Biochemist: The target is the ribosomal silencing factor RsfS from Helicobacter, and the design is a 70-residue minibinder.

Target: MQENRQEAIEVICQIIEDKKGEDIEIFNLKDTDYFVDFVVIATALIDRHAMALLEELKKQLKAKGESFFHIDEENPDWIVIDLGDIIVHLFTENQRKKFNLEEFLQKLLQEKERKDKNV

Starting design: QDILKLLLEIIEKEDLSETQKELLEFLAKIQIKRFKRIVGGISEQMKKIIYPKIKANFIKLAKLFKKNKQ

Backbone model:
Amino acid sequence: MQENRQEAIEVICQIIEDKKGEDIEIFNLKDTDYFVDFVVIATALIDRHAMALLEELKKQLKAKGESFFHIDEENPDWIVIDLGDIIVHLFTENQRKKFNLEEFLQKLLQEKERKDKNV
Amino acid sequence: QDILKLLLEIIEKEDLSETQKELLEFLAKIQIKRFKRIVGGISEQMKKIIYPKIKANFIKLAKLFKKNKQ
């Protein structure tokens, strides 16, 4: 069941959608130099909304047998939920635009594709 | 033995914007918390093998930002 992490990612995305998180992006970073296999990025409207998303994710994912390596909630404008092989990033819109993590991850994927072509 | 300090020094040496440095510092902290949780209790000899790999990986990530400077 959990060997196909696609189901876990689908559950995460559904929870975020149900609780009105926006702009969900999913990155498969397996076989790249990144330190985790999957990243999910989503936007929360404000601090309180980000905390509500976190609580719902904790509740439903725990109920489905997921365990948490670490949750960084010190700054509600950027929450990190580490499931071990999946990290979920919850940003407010301003913080998401500021750091542009997805651009960095896209370049990591582009670099992997370039190296695969190099003989 | 403070791998976070080592990674932060690498970030400061790279020609990156302040925002790029801030992102990499945050990612470094995430990676170190993961590392400590996964490898808690390993020998010092095993740490000597793993630390250079983490360092090399992070240098690679930092240089990737430089390729996208515009």

How does it sit?

Structural biologist: Every structure and outcome here is computed, not measured. The binder's second helix lays Leu23, Phe26, Leu27 and Ile30 across a hydrophobic target surface that includes Phe35, Trp78, Val80 and Phe99. On either side, binder Glu22 and Arg34 form salt bridges with target Lys98 and Asp82. The third helix rests against target Phe104, Lys107 and Leu108. This design is the first incumbent, the best so far, against which a variant is judged.

Biochemist: Would swapping it for F26Y+R34M+K60L+K67R improve our hit?

Structural biologist: No, a large predicted setback, with no reliable pose. Binder Arg34 and Lys60 paired with target Asp82 and Asp33, and neither methionine nor leucine can form those salt bridges. That may contribute, but four simultaneous mutations obscure the cause.

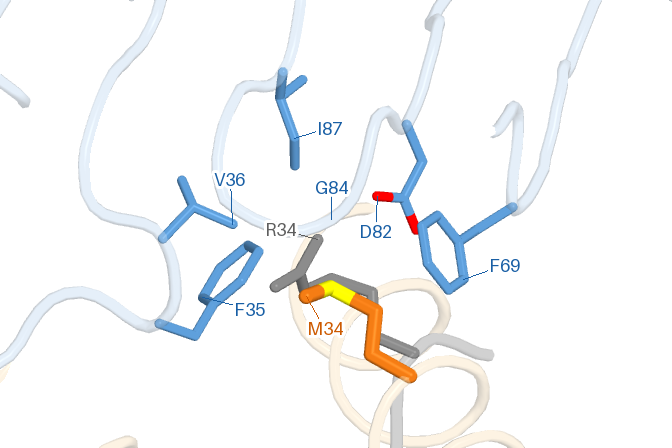
R34M near target Phe35, Asp82 and Gly84, with the old side chain gray, the new one orange and target residues blue. Only one of the repeated predictions is pictured each time, with dashes for its possible hydrogen bonds; the text follows the consensus of the predictions, so the two can differ.

Biochemist: Is E22A+L27G+K33N likely to gain or lose affinity?

Structural biologist: Likely to lose a great deal, and its placement is uncertain. Binder Leu27 touched target Phe35, Leu101 and Phe104; glycine removes that side chain and tends to destabilize helices. Alanine at 22 also cannot pair with target Lys98.

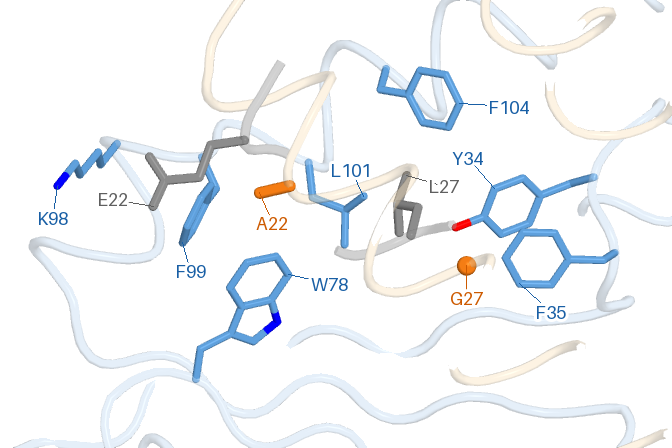
L27G and E22A near target Phe35, Lys98, Leu101 and Phe104.

Biochemist: Is binding enhanced by I30F+R34S+F65M+N68E?

Structural biologist: No, it is predicted to be greatly diminished, without a dependable structure. Phenylalanine may crowd the space binder Ile30 fills against target Phe35 and Val80, while serine is probably too short to reach target Asp82.

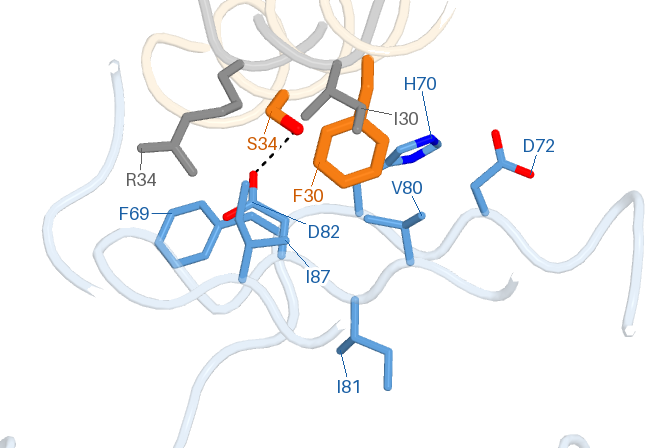
I30F and R34S near target Phe69, Val80 and Asp82.

Biochemist: Is L23F+L24F+F26L+F65Y a gain or a loss?

Structural biologist: Seemingly a loss in the prediction, with no trustworthy pose. Binder Leu23 and Phe26 both leaned on target Trp78, Phe65 lay against target Phe104, and Leu24 only grazed it. The replacements remain largely hydrophobic, so shape may be the problem.

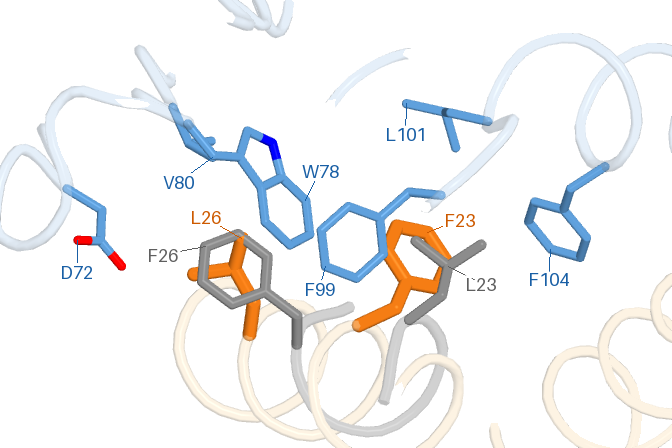
L23F and F26L near target Trp78, Val80 and Phe99.

Biochemist: Does R34H raise, lower or preserve binding?

Structural biologist: It raises predicted binding and becomes the incumbent. Arginine's salt bridge to target Asp82 gives way to a hydrogen bond, and histidine nestles against target Phe35, Phe69 and Gly84. A compact polar ring apparently suits this partly aromatic, partly acidic site, even though binder Leu23 and Leu27 lose touch with target Leu101 and Phe35, respectively.

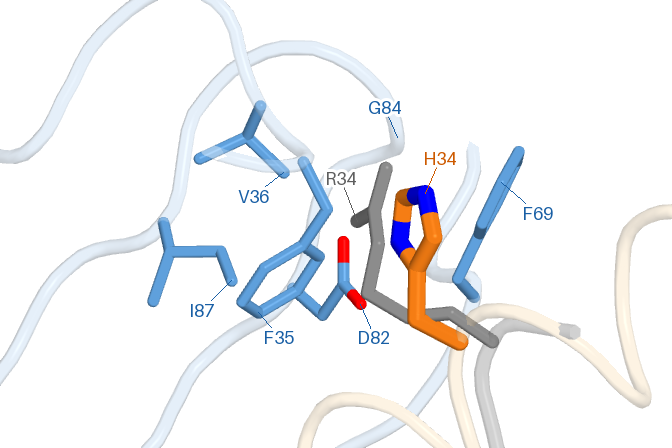
R34H near target Phe35, Phe69, Asp82 and Gly84.

Biochemist: What does E22K+L23V+L61R do to the strength of the complex?

Structural biologist: It weakens it sharply in the model, which finds no convincing arrangement. Lysine at 22 could repel target Lys98, and valine offers less to target Trp78 and Phe99. Arginine brings charge where binder Leu61 met the nonpolar target Phe104 and Leu108.

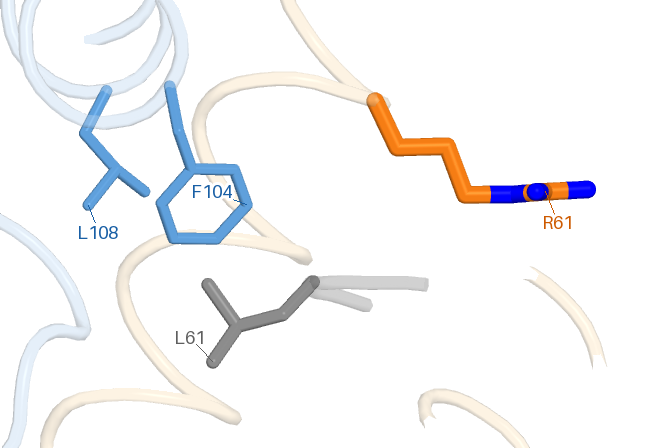
L61R, laid onto the earlier design's pose, near target Phe104 and Leu108.

Biochemist: Would replacing the incumbent with F26M+K33N+R37Y+K60L be an improvement?

Structural biologist: No, it's predicted to be a lateral change, so the incumbent stays. Binder Met26 keeps target Trp78 but not Phe99, Asn33 preserves the hydrogen bond to target His70, and Tyr37 still meets target Phe69. Both lysines' salt bridges, to target Asp72 and Asp33, disappear, so they seem dispensable in this combination.

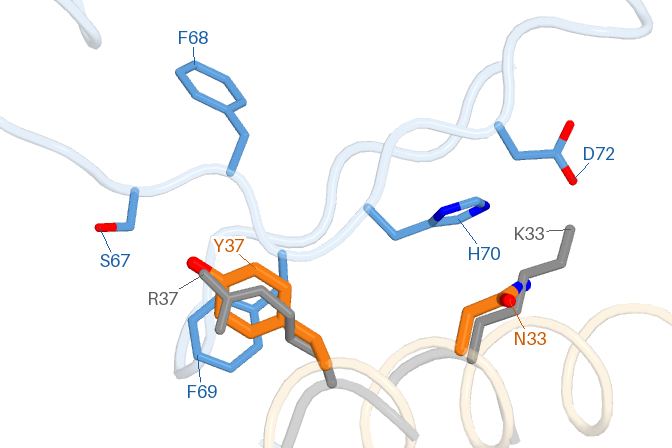
R37Y and K33N near target Phe69, His70 and Asp72.

Biochemist: Should T19L+R37V+N57R+L64Y gain or lose affinity?

Structural biologist: It is expected to lose heavily, and no pose is secure. Binder Thr19 sat against target Lys98 and Phe99, Asn57 bonded to the backbone of target Asp33, and Leu64 touched target Lys107 and Leu108. All three grow, so crowding is possible. Valine meanwhile offers less reach toward target Phe69.

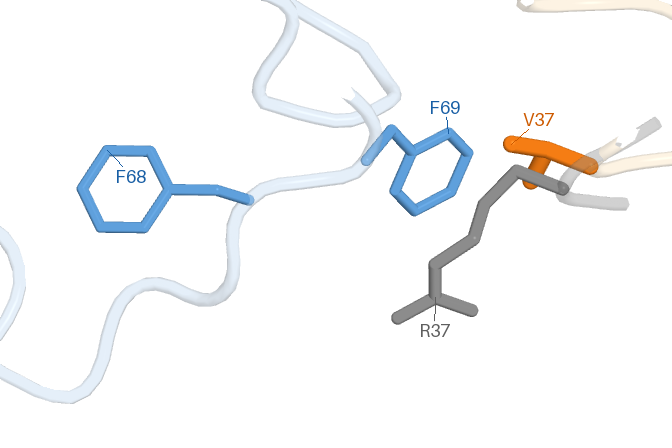
R37V, laid onto the earlier design's pose, near target Phe68 and Phe69.

Biochemist: Does L27R+I30L+R37M enhance binding?

Structural biologist: No, computed binding is much diminished, and the docking is unreliable. My suspicion falls on arginine replacing binder Leu27 beside target Leu101 and Phe104, since burying a charge is costly. Leucine at 30 could also fit differently against target Phe35 and Val80.

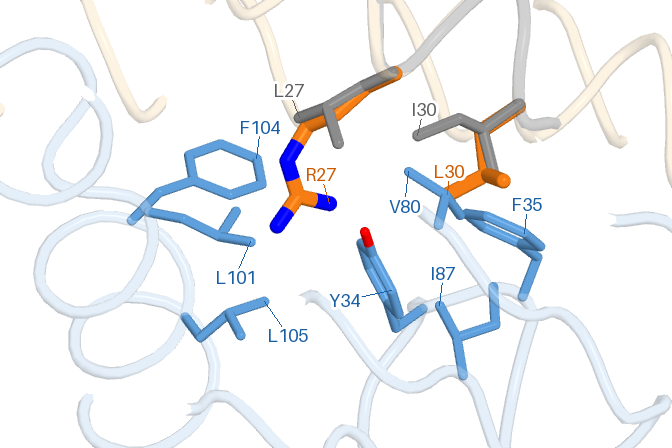
I30L and L27R, laid onto the earlier design's pose, near target Phe35, Val80 and Phe104.

Biochemist: In your view, is R37Y alone a gain or a loss?

Structural biologist: Seemingly neither; the prediction is a wash, and the incumbent remains. Tyrosine lies against target Phe69 as arginine did, suggesting that this contact needs no positive charge. A salt bridge appears between binder Lys67 and target Glu111, without evident net benefit.

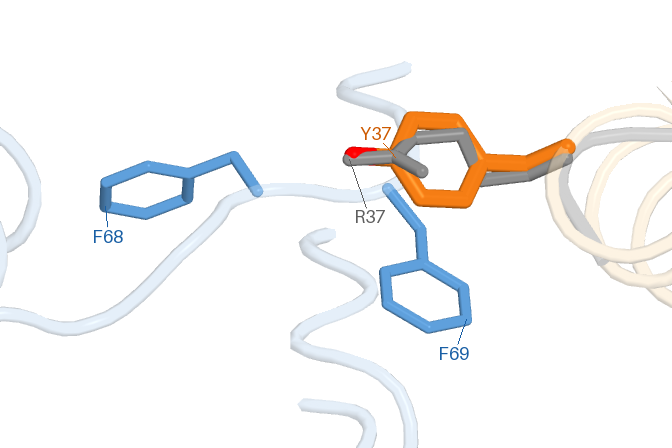
R37Y near target Phe68 and Phe69.

Biochemist: Will L27F+N57F+L64I+N68S raise, lower or preserve binding?

Structural biologist: It lowers predicted binding severely, leaving the pose in doubt. Phenylalanine cannot supply binder Asn57's side-chain hydrogen bonding near target Asp33, and serine may fall short of Asn68's partners, target Glu103 and Lys107. Smaller, charged and now aromatic replacements for binder Leu27 have all accompanied losses, hinting at a snug fit, though none is tested alone.

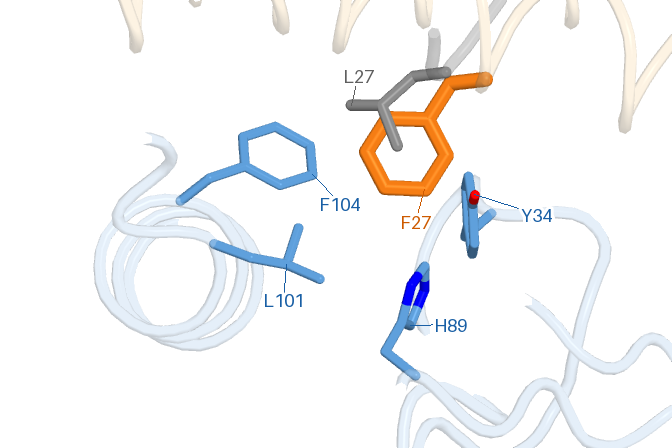
L27F near target Tyr34, Leu101 and Phe104.

Biochemist: How does F26K+R37Y+L61Y affect the strength of the complex?

Structural biologist: It strengthens the modelled complex and takes over as incumbent. Binder Lys26 keeps its chain against target Trp78 and adds a salt bridge to target Asp72. Binder Tyr61 retains leucine's contacts with target Phe104 and Leu108, reaches target Tyr34, and hydrogen-bonds to the backbone of target Asp33. Since R37Y alone changes little, the gain probably comes from one or both of these residues, each combining packing with a polar contact.

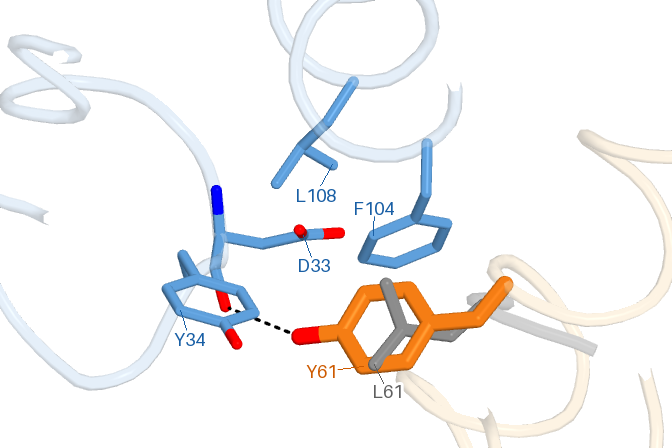
L61Y near target Asp33, Tyr34, Phe104 and Leu108.

Biochemist: Would moving to Y37E+Y61N+F65Q improve our hit?

Structural biologist: No, a predicted setback. Binder Asn61 still touches target Phe104 but loses Tyr34, Leu108 and the backbone bond to Asp33. Binder Glu37 and Gln65 keep their partners, target Phe69 and Phe104, although polar side chains probably cover those rings less favorably.

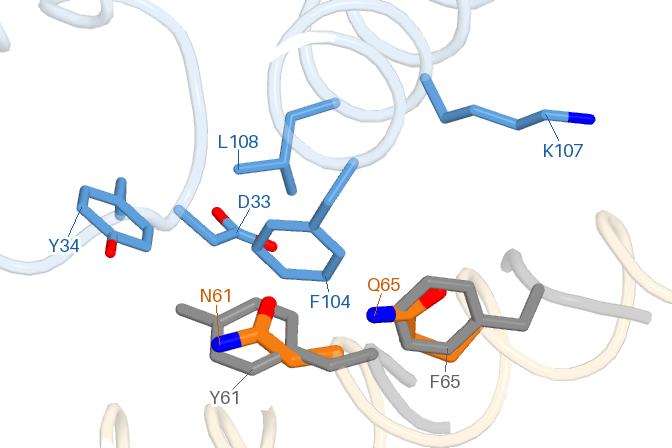
Y61N and F65Q near target Asp33, Tyr34, Phe104 and Leu108.

Biochemist: Is Y37V+Y61R+N68T likely to gain affinity or lose it?

Structural biologist: Likely to lose it. Binder Arg61 reaches target Tyr34 and Phe104 but misses Leu108 and the Asp33 backbone. Binder Val37 and Thr68 retain their contacts, while the bridge from binder Lys67 to target Glu111 goes. This again suggests that tyrosine suits position 61, without isolating it.

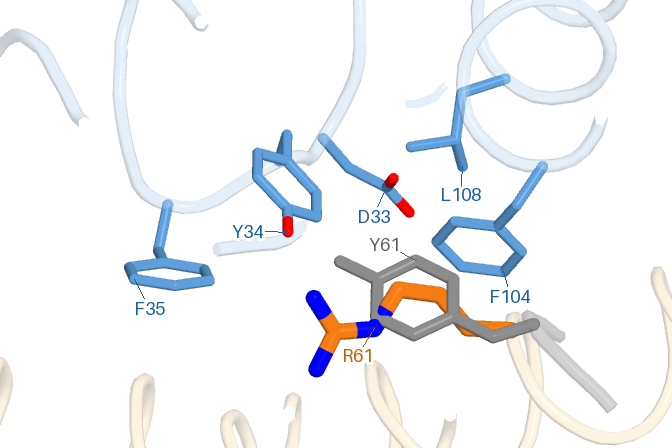
Y61R near target Asp33, Tyr34, Phe104 and Leu108.

Biochemist: Is binding enhanced with K26N+H34M+K60N?

Structural biologist: No, it is strongly diminished in the prediction, with no credible pose. The mutations remove the side chains pairing with three target aspartates, Asp72, Asp82 and Asp33. An earlier variant tolerates losing binder Lys60, so I suspect the other two more, particularly methionine, which cannot donate histidine's hydrogen bond.

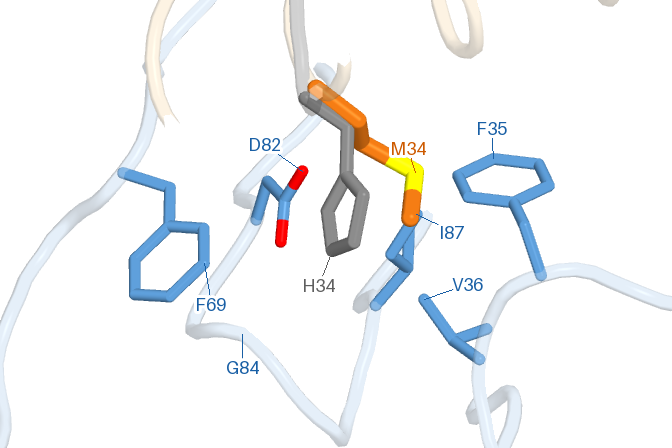
H34M, laid onto the earlier design's pose, near target Phe35, Phe69 and Asp82.

Biochemist: Would you call Q31M+K36D+N57K+F65L a gain or a loss?

Structural biologist: Seemingly a gain by the prediction, making it the new incumbent. Binder Met31, Lys57 and Leu65 keep their predecessors' contacts with target Phe35, the Asp33 backbone and Phe104, respectively, and position 36 has no lasting contact before or after. Binder Tyr61 gains packing against target Asp33, while Leu64 loses it against target Lys107. Methionine may suit an aromatic neighbor better than glutamine, but these contacts don't clearly explain the gain.

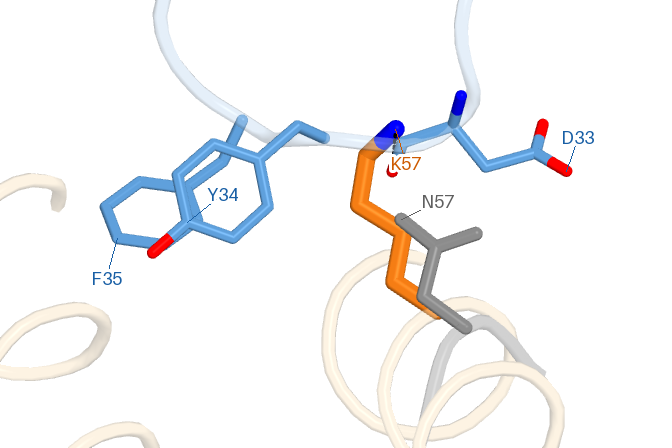
N57K near target Asp33, Tyr34 and Phe35.

Biochemist: Does E22T+K26R+K60Y+L65G raise binding, lower it or preserve it?

Structural biologist: It lowers predicted binding drastically, and no arrangement is dependable. Threonine and tyrosine forfeit the salt bridges to target Lys98 and Asp33. Glycine strips away binder Leu65's cover of target Phe104 and may loosen the helix. Arginine at 26 keeps the charge, but its own effect is unknown.

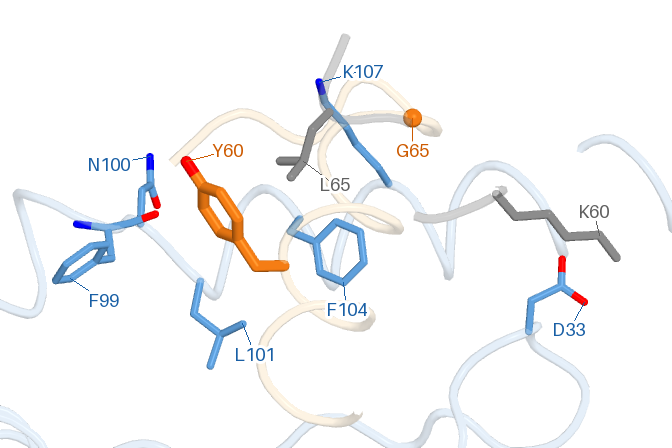
K60Y and L65G, laid onto the earlier design's pose, near target Asp33 and Phe104.

Biochemist: Which design comes out best overall?

Structural biologist: The one carrying F26K+Q31M+R34H+K36D+R37Y+N57K+L61Y+F65L. It is predicted to bind far better than the start, with a confidently modelled interface.

Final design: QDILKLLLEIIEKEDLSETQKELLEKLAKIMIKHFDYIVGGISEQMKKIIYPKIKAKFIKYAKLLKKNKQ

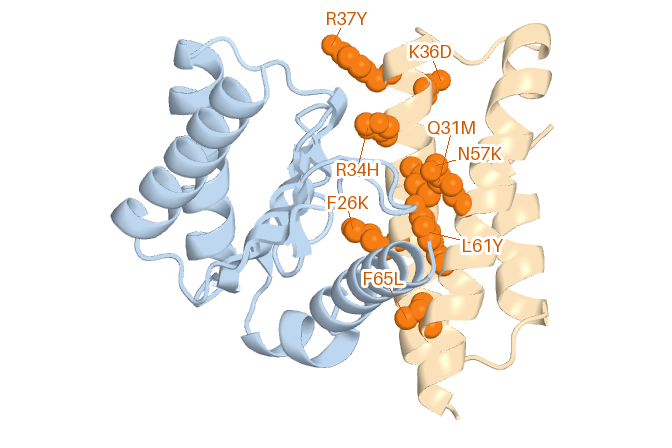
The whole final complex, with the target pale blue, the binder pale orange and side chains that differ from the start as orange spheres.

Biochemist: So what does this target want from a binder?

Structural biologist: The predictions favor hydrophobic packing bordered by well-placed polar groups. Binder Leu23, Leu27 and Ile30 cover target Trp78, Phe104, Phe35 and Val80, with Leu64 and Leu65 also on Phe104. Histidine at binder position 34, bonding to target Asp82 beside two aromatic rings, is the only improvement shown in isolation. Tyrosine at 61 looks favorable for joining the nonpolar patch to the backbone of target Asp33. Lysine at 26 suits target Trp78 and Asp72, and glutamate at 22 complements target Lys98. Binder position 37 accepts either arginine or tyrosine against target Phe69.

The predictions disfavor variants that reshape binder positions 23, 27, 30 or 64, put glycine in the interface helices, remove the acid at 22, place methionine or serine at 34, or trade Tyr61 for asparagine or arginine. Those warnings all come from combined mutations, so each is an inference about the individual position.